Q: What surface does this minibinder cover on its target, a bacterial dUTP diphosphatase?

A: It covers a patch of strands and neighbouring loops, where hydrophobic side chains lie among charged ones. All structures and outcomes here are computed, not measured, with each predicted complex judged at its interface.

Q: The target is: MIDLKIKKLHEDAVIPKAATEGSAGLDLTCIEDGVALIDACGPVITFKTGLAINIPEGYAGLLIPRSSIAVKTSYVLSNSVGVLDSDYRGEITAKFRDFNEFYGGKIYKKGDRICQLVIVPVPKVNVIEVEELDDTERGEGSYGSTGD

The starting binder is: MDENTKRAFRFVLRQAKQDGDPDRAESLLKNFLTDNKFSEEQIEELRKEFPEEFEEVLEIKKKR

Folding the sequences together gives this model.
Amino acid sequence: MIDLKIKKLHEDAVIPKAATEGSAGLDLTCIEDGVALIDACGPVITFKTGLAINIPEGYAGLLIPRSSIAVKTSYVLSNSVGVLDSDYRGEITAKFRDFNEFYGGKIYKKGDRICQLVIVPVPKVNVIEVEELDDTERGEGSYGSTGD
Amino acid sequence: MDENTKRAFRFVLRQAKQDGDPDRAESLLKNFLTDNKFSEEQIEELRKEFPEEFEEVLEIKKKR
């Protein structure tokens, strides 16, 4: 078990808890209504959690949708999965795009659980450039294919 | 007015109509304009582009 240290940046922030004992994620609650910010690719709906966290070294946080998002909303997380590195100390925000701004389902508002946080172990990686890769059985199959 | 601004404003209209609360609707519109740093000229352009939709937000407030 790892300790996840969480700081409230706002008095309305809600300390997350697992939805059930067996849940992989911690539901995150927004402290205010989402704000539609205009950018070159269309509006991004941003929700603040009022939380900052200290993720232990060797781990990362994944911000992922709750299971209800696809059924009840027209939201998509802007980056598919938000990654919180172990050295990030800023406010946790969730950023969505609304793929159907004319006819969407539920719109999240202040006090709603908007996404979930999953803590995962991450290995250290040493990147090595090579000119050749090791042979595999599958490698030959993919090399001979023209398909995508 | 560009299309991305129109899309964002249409989302704010959906937010504002969500629960029929005129104070929340006014706050949402005010926050939208502030957070996107609209100038007075841009606000007037928005009013001209969406005159009926602006009246809908104000009409919610008047019905209280």

What happens with N4E/R7E/Q15M/F38M in the binder?

A: This mutant is far inferior by the score, with no reliable placement on the target. In the starting binder's first helix, N4 hydrogen-bonds to the backbone of target D39 and A40, and R7 forms a salt bridge with target E101. Glutamates may be repelled there, though the other swaps could also contribute.

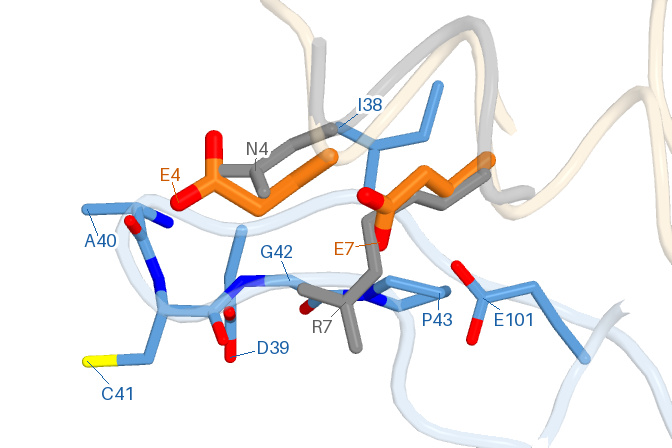
N4E and R7E are overlaid on the earlier pose near target D39 and E101, with old side chains gray, new ones orange and target residues blue. In every panel, a dashed line is a polar contact in that particular model; the description keeps to bonds found in a majority of the models.

Q: And R7K/R24I?

A: It is inferior by the score, and its position is uncertain. Lysine keeps the charge facing target E101 but has less reach than arginine. Isoleucine cannot reproduce the salt bridge from R24, in the binder's second helix, to target D33. Either might matter.

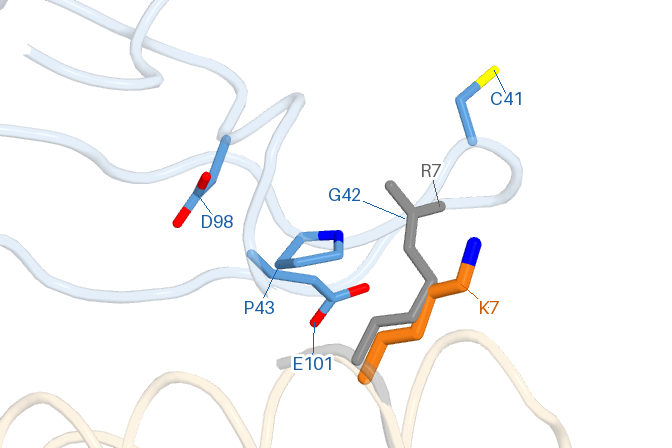
R7K is shown with target P43, D98 and E101.

Q: What about T5V/F11Y/Q15F/F38I?

A: By the score, it is inferior to the start. Binder Y11 gains a hydrogen bond to target Y75 but leaves target A36. F15 trades a hydrogen bond to the target's G34 backbone for contact with its D33, I107 and K109. V5 still meets target I38, while the shorter loop residue replacing F38 only grazes it, possibly loosening the fit.

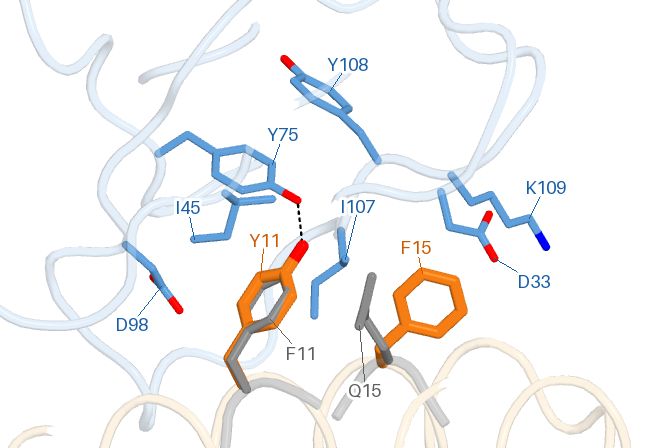
F11Y and Q15F are shown with target D33, Y75, I107 and K109.

Q: How does F11Y/L28F fare?

A: It is superior by the score and becomes the running best. Binder Y11 keeps the phenylalanine's neighbours, including target A36, I45 and I107, and hydrogen-bonds to target Y75. F28 touches target D33, as leucine did. The added bond may help, but neither swap is isolated.

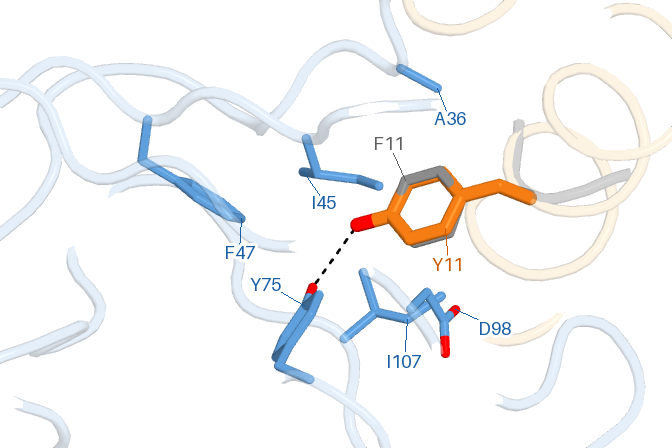
F11Y is shown among target A36, I45, Y75, D98 and I107.

Q: From there, what does R7Q/A8S/R24Y/F32W do?

A: The mutant is far inferior by the score, and no dependable complex emerges. It removes the charges paired with target E101 and D33. It also puts a hydroxyl at binder position 8 and a larger ring at 32, both beside hydrophobic target I38, where they may fit poorly.

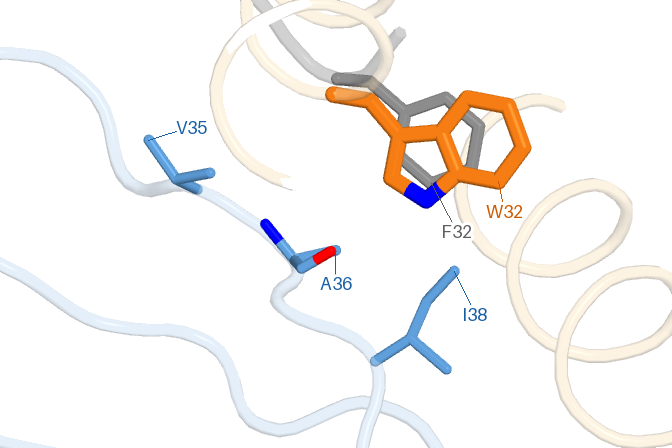
F32W is shown beside target V35, A36 and I38.

Q: And N4M/R10Y/N31Q/N36W?

A: This is far inferior by the score too, with its docking unresolved. Binder N4 and N36 had hydrogen-bonded to the target backbone, N36 at A36 and I38. Methionine and tryptophan are poor substitutes for those amides, which could contribute.

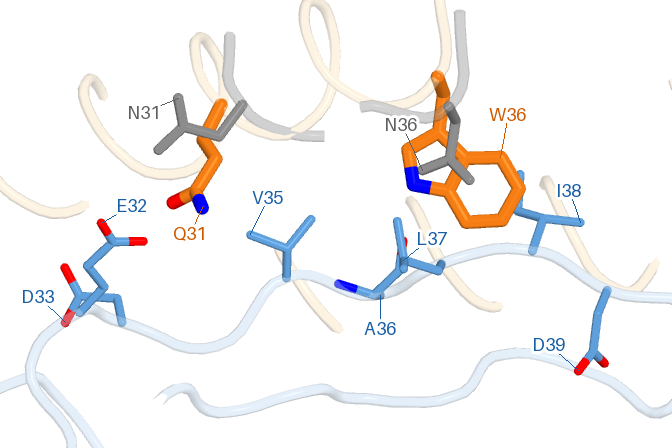
N36W and N31Q are overlaid on the earlier pose near target V35, A36 and I38.

Q: What comes of R14I/Q18F/R24Y/S27R?

A: Superior by the score, it takes over as the running best. Binder I14 gives up a salt bridge with target D98 and rests against target F102 and Y103. F18 replaces backbone hydrogen bonds by lying over target G104 and G105, whose lack of side chains can suit a flat ring. Y24 spreads across target D33, I107 and K109, while R27 inherits the D33 salt bridge. The benefit plausibly comes from covering more surface while keeping that charge paired.

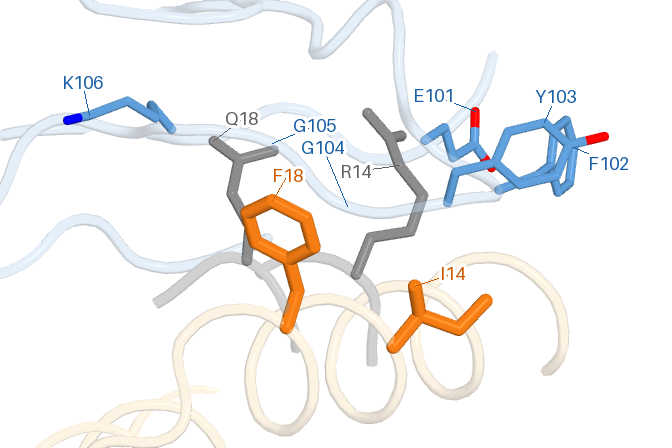
R14I and Q18F are shown near target F102, Y103, G104 and G105, with the old binder overlaid on the new pose.

Q: How about R10K/Y11W/D19N/F32Y?

A: The score rates it far inferior, and its binding mode is unclear. Tryptophan may crowd the site binder Y11 fills between target A36, P43 and I45. D19N also removes the charge paired with target K109, and F32Y adds a hydroxyl near target I38.

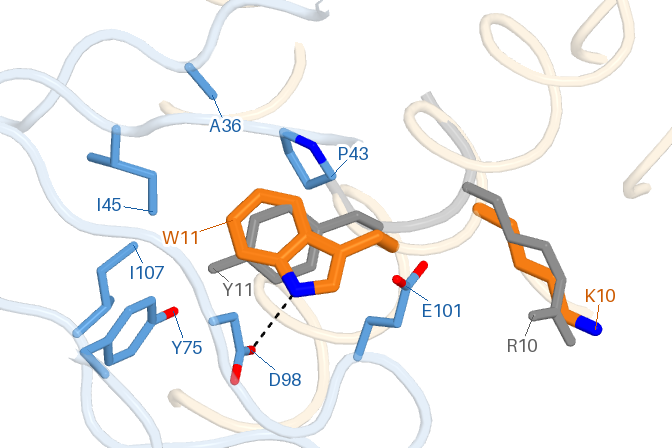
Y11W and R10K are shown with target P43, I45, D98 and E101.

Q: And F18M/D21L/R27E/F32I?

A: That mutant is far inferior by the score, with no trustworthy pose. It strips the binder of rings facing target G104 and G105 and target A36 and I38. R27E also reverses the charge beside target D33, probably turning attraction into repulsion.

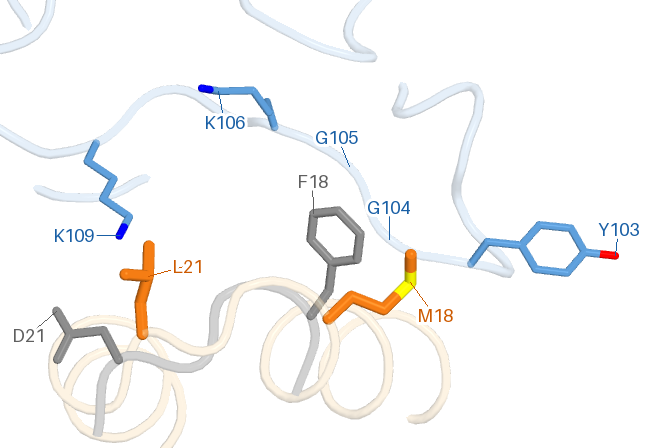
F18M and D21L are overlaid on the earlier pose near target G104, G105 and K109.

Q: What follows from R7E/I14T/Y24H/N31W?

A: The result is far inferior by the score and cannot be placed with confidence. Again an acid replaces the binder's partner for target E101. Threonine and histidine also offer less hydrophobic surface where I14 met target F102 and Y24 met target I107.

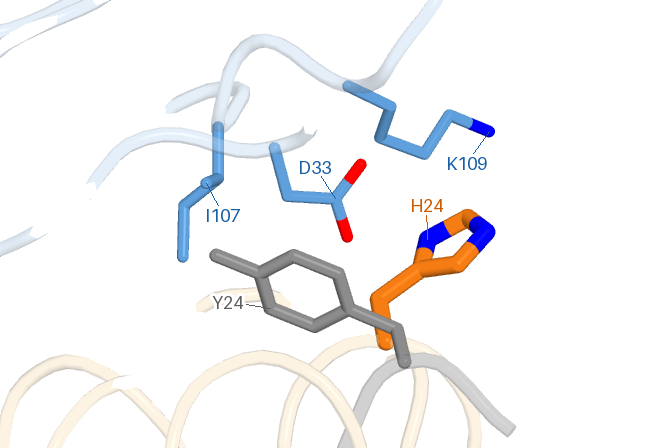
Y24H is shown with target D33, I107 and K109.

Q: What about I14R/Y24R/F28M/D35G?

A: By the score, it is far inferior. Binder R14 hydrogen-bonds to the backbone of target F102 but does not recover its D98 salt bridge. R24 pairs with target D33 yet sits near the like charge of target K109. G35 loses contact with target V35, and glycine may also weaken the binder's helix.

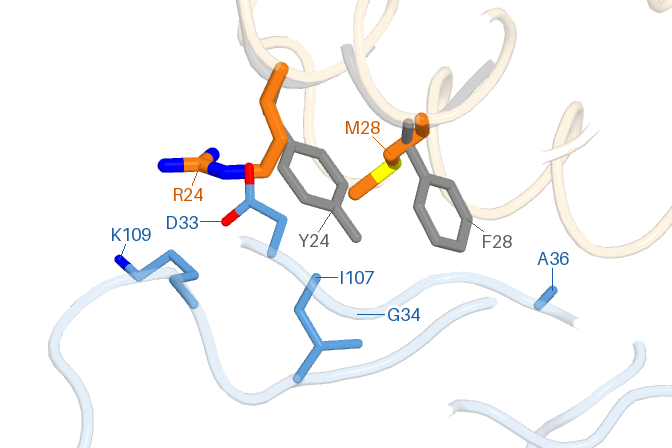
Y24R and F28M are shown with target D33, A36, I107 and K109.

Q: And I14R/F18Q/N31K/E52K?

A: It comes out far inferior by the score. Binder R14 only brushes target E101, and Q18 keeps target G104 but loses G105. K31 reaches target V35, while K52 stays off the interface. Reduced coverage of the target's F102 to G105 loop is a likely cost.

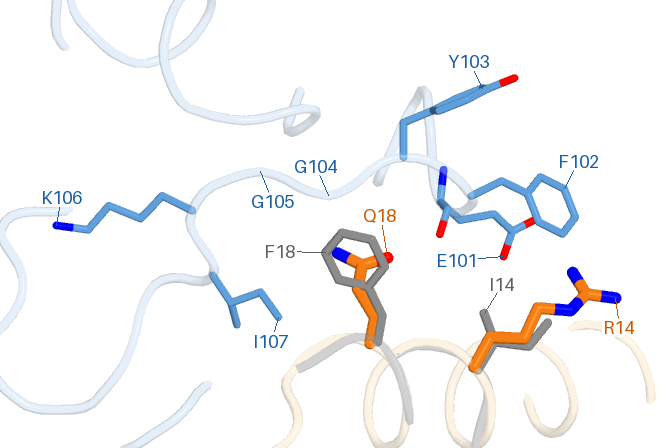
F18Q and I14R are shown with target E101, F102, G104 and G105.

Q: How does Y11F/N31D/D35A/E44K do?

A: This one is superior by the score, making it the running best. Binder F11 loses the tyrosine's hydrogen bond, by now made to target D98, but contacts target Y75, to which binder Q15 now hydrogen-bonds. D31 meets target V35 as A35 largely withdraws, and K44 has no lasting target contact. The hydroxyl at 11 appears dispensable here, though no single swap can take the credit.

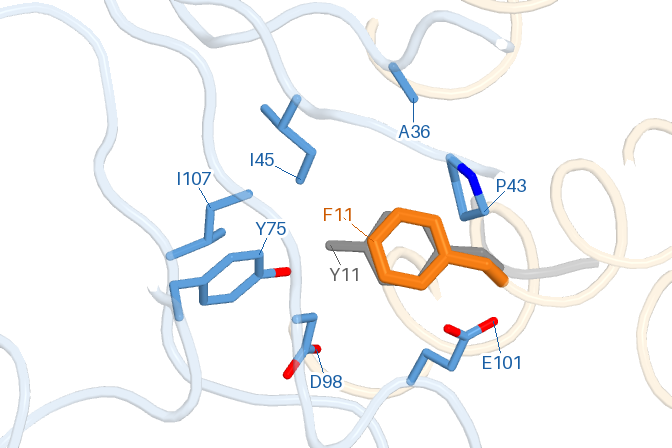
Y11F is shown among target P43, I45, Y75 and D98.

Q: What does F11G/Y24F do?

A: It is far inferior by the score. Binder G11 loses the ring's contacts with target P43, I45, Y75 and D98, whereas F24 keeps target D33 and K109 and adds I107. The vacated space at 11 is therefore the likelier cause.

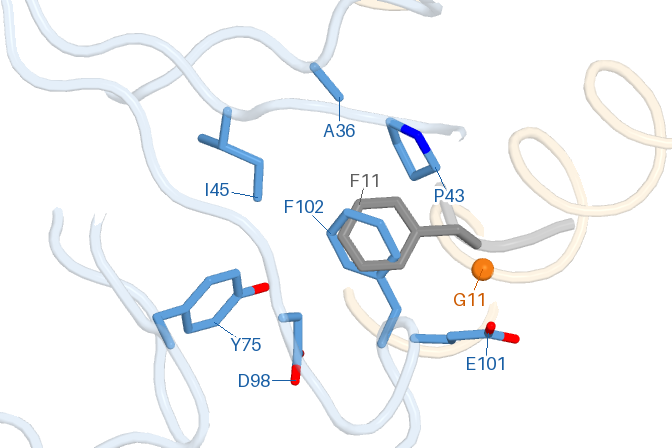
F11G is shown with target P43, I45, Y75 and D98.

Q: And R7H/A8M/F18R/Y24E?

A: The score puts it far inferior, and the model finds no settled arrangement. Histidine is unlikely to keep binder R7's salt bridge with target E101. Methionine may overfill A8's space against target I38 and P43. The rings at binder 18 and 24 also go, with an acid landing near target D33.

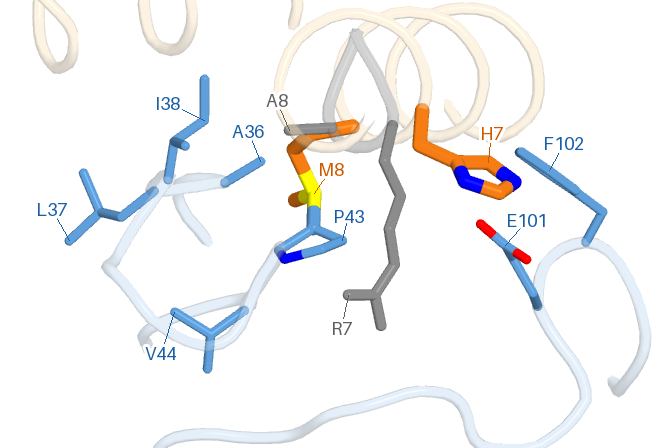
A8M and R7H are shown with target I38, P43 and E101.

Q: What about N4I/F54Y?

A: It is superior by the score and becomes the running best. Binder I4 exchanges a hydrogen bond to the target's D39 backbone for nonpolar contact with its A40. Y54, in the fourth helix, has no persistent target contact. The contacts do not clearly explain the gain.

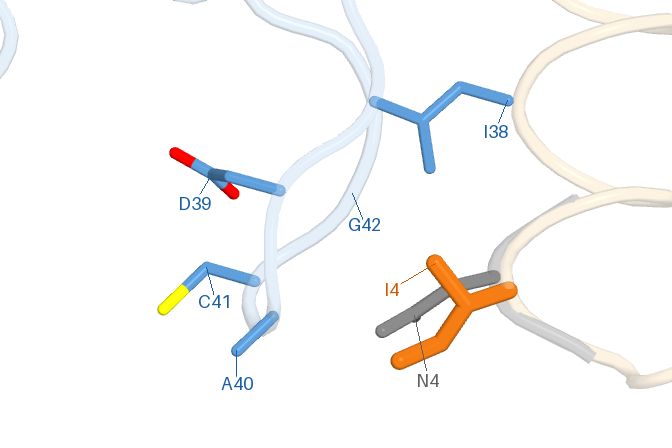
N4I is shown beside target D39, A40 and G42.

Q: Which design is best overall?

A: That last mutant, far superior to the start by the score. It carries N4I/R14I/Q18F/R24Y/S27R/L28F/N31D/D35A/E44K/F54Y, with position 11 back to phenylalanine.

Its sequence is: MDEITKRAFRFVLIQAKFDGDPDYAERFLKDFLTANKFSEEQIKELRKEFPEEYEEVLEIKKKR

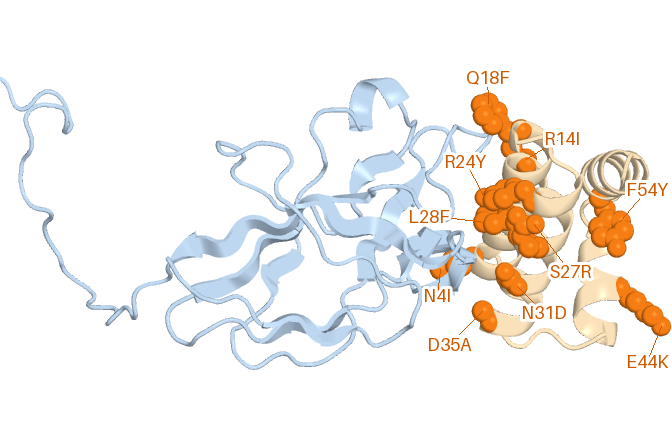
The final complex shows the target in pale blue, the binder in pale orange and side chains that differ from the start as orange spheres.

Q: What does this target want from a binder?

A: The predictions favor phenylalanine or tyrosine at binder position 11, against target P43, I45 and Y75. They favor hydrophobic I14 and flat F18 along the target's F102 to G105 loop, and a ring at 24 between target D33 and K109. Small A8 and aromatic F28, F32 and F38 cover the strand surface around target A36 and I38, with binder N36 hydrogen-bonding to its backbone. Around these, binder R7, R27 and D19 pair with target E101, D33 and K109 respectively.

The predictions argue against emptying position 11, replacing R7, returning to arginine at 14 once the surroundings have changed, or placing acids opposite target E101 and D33. Because every mutant combines swaps, these preferences remain inferences.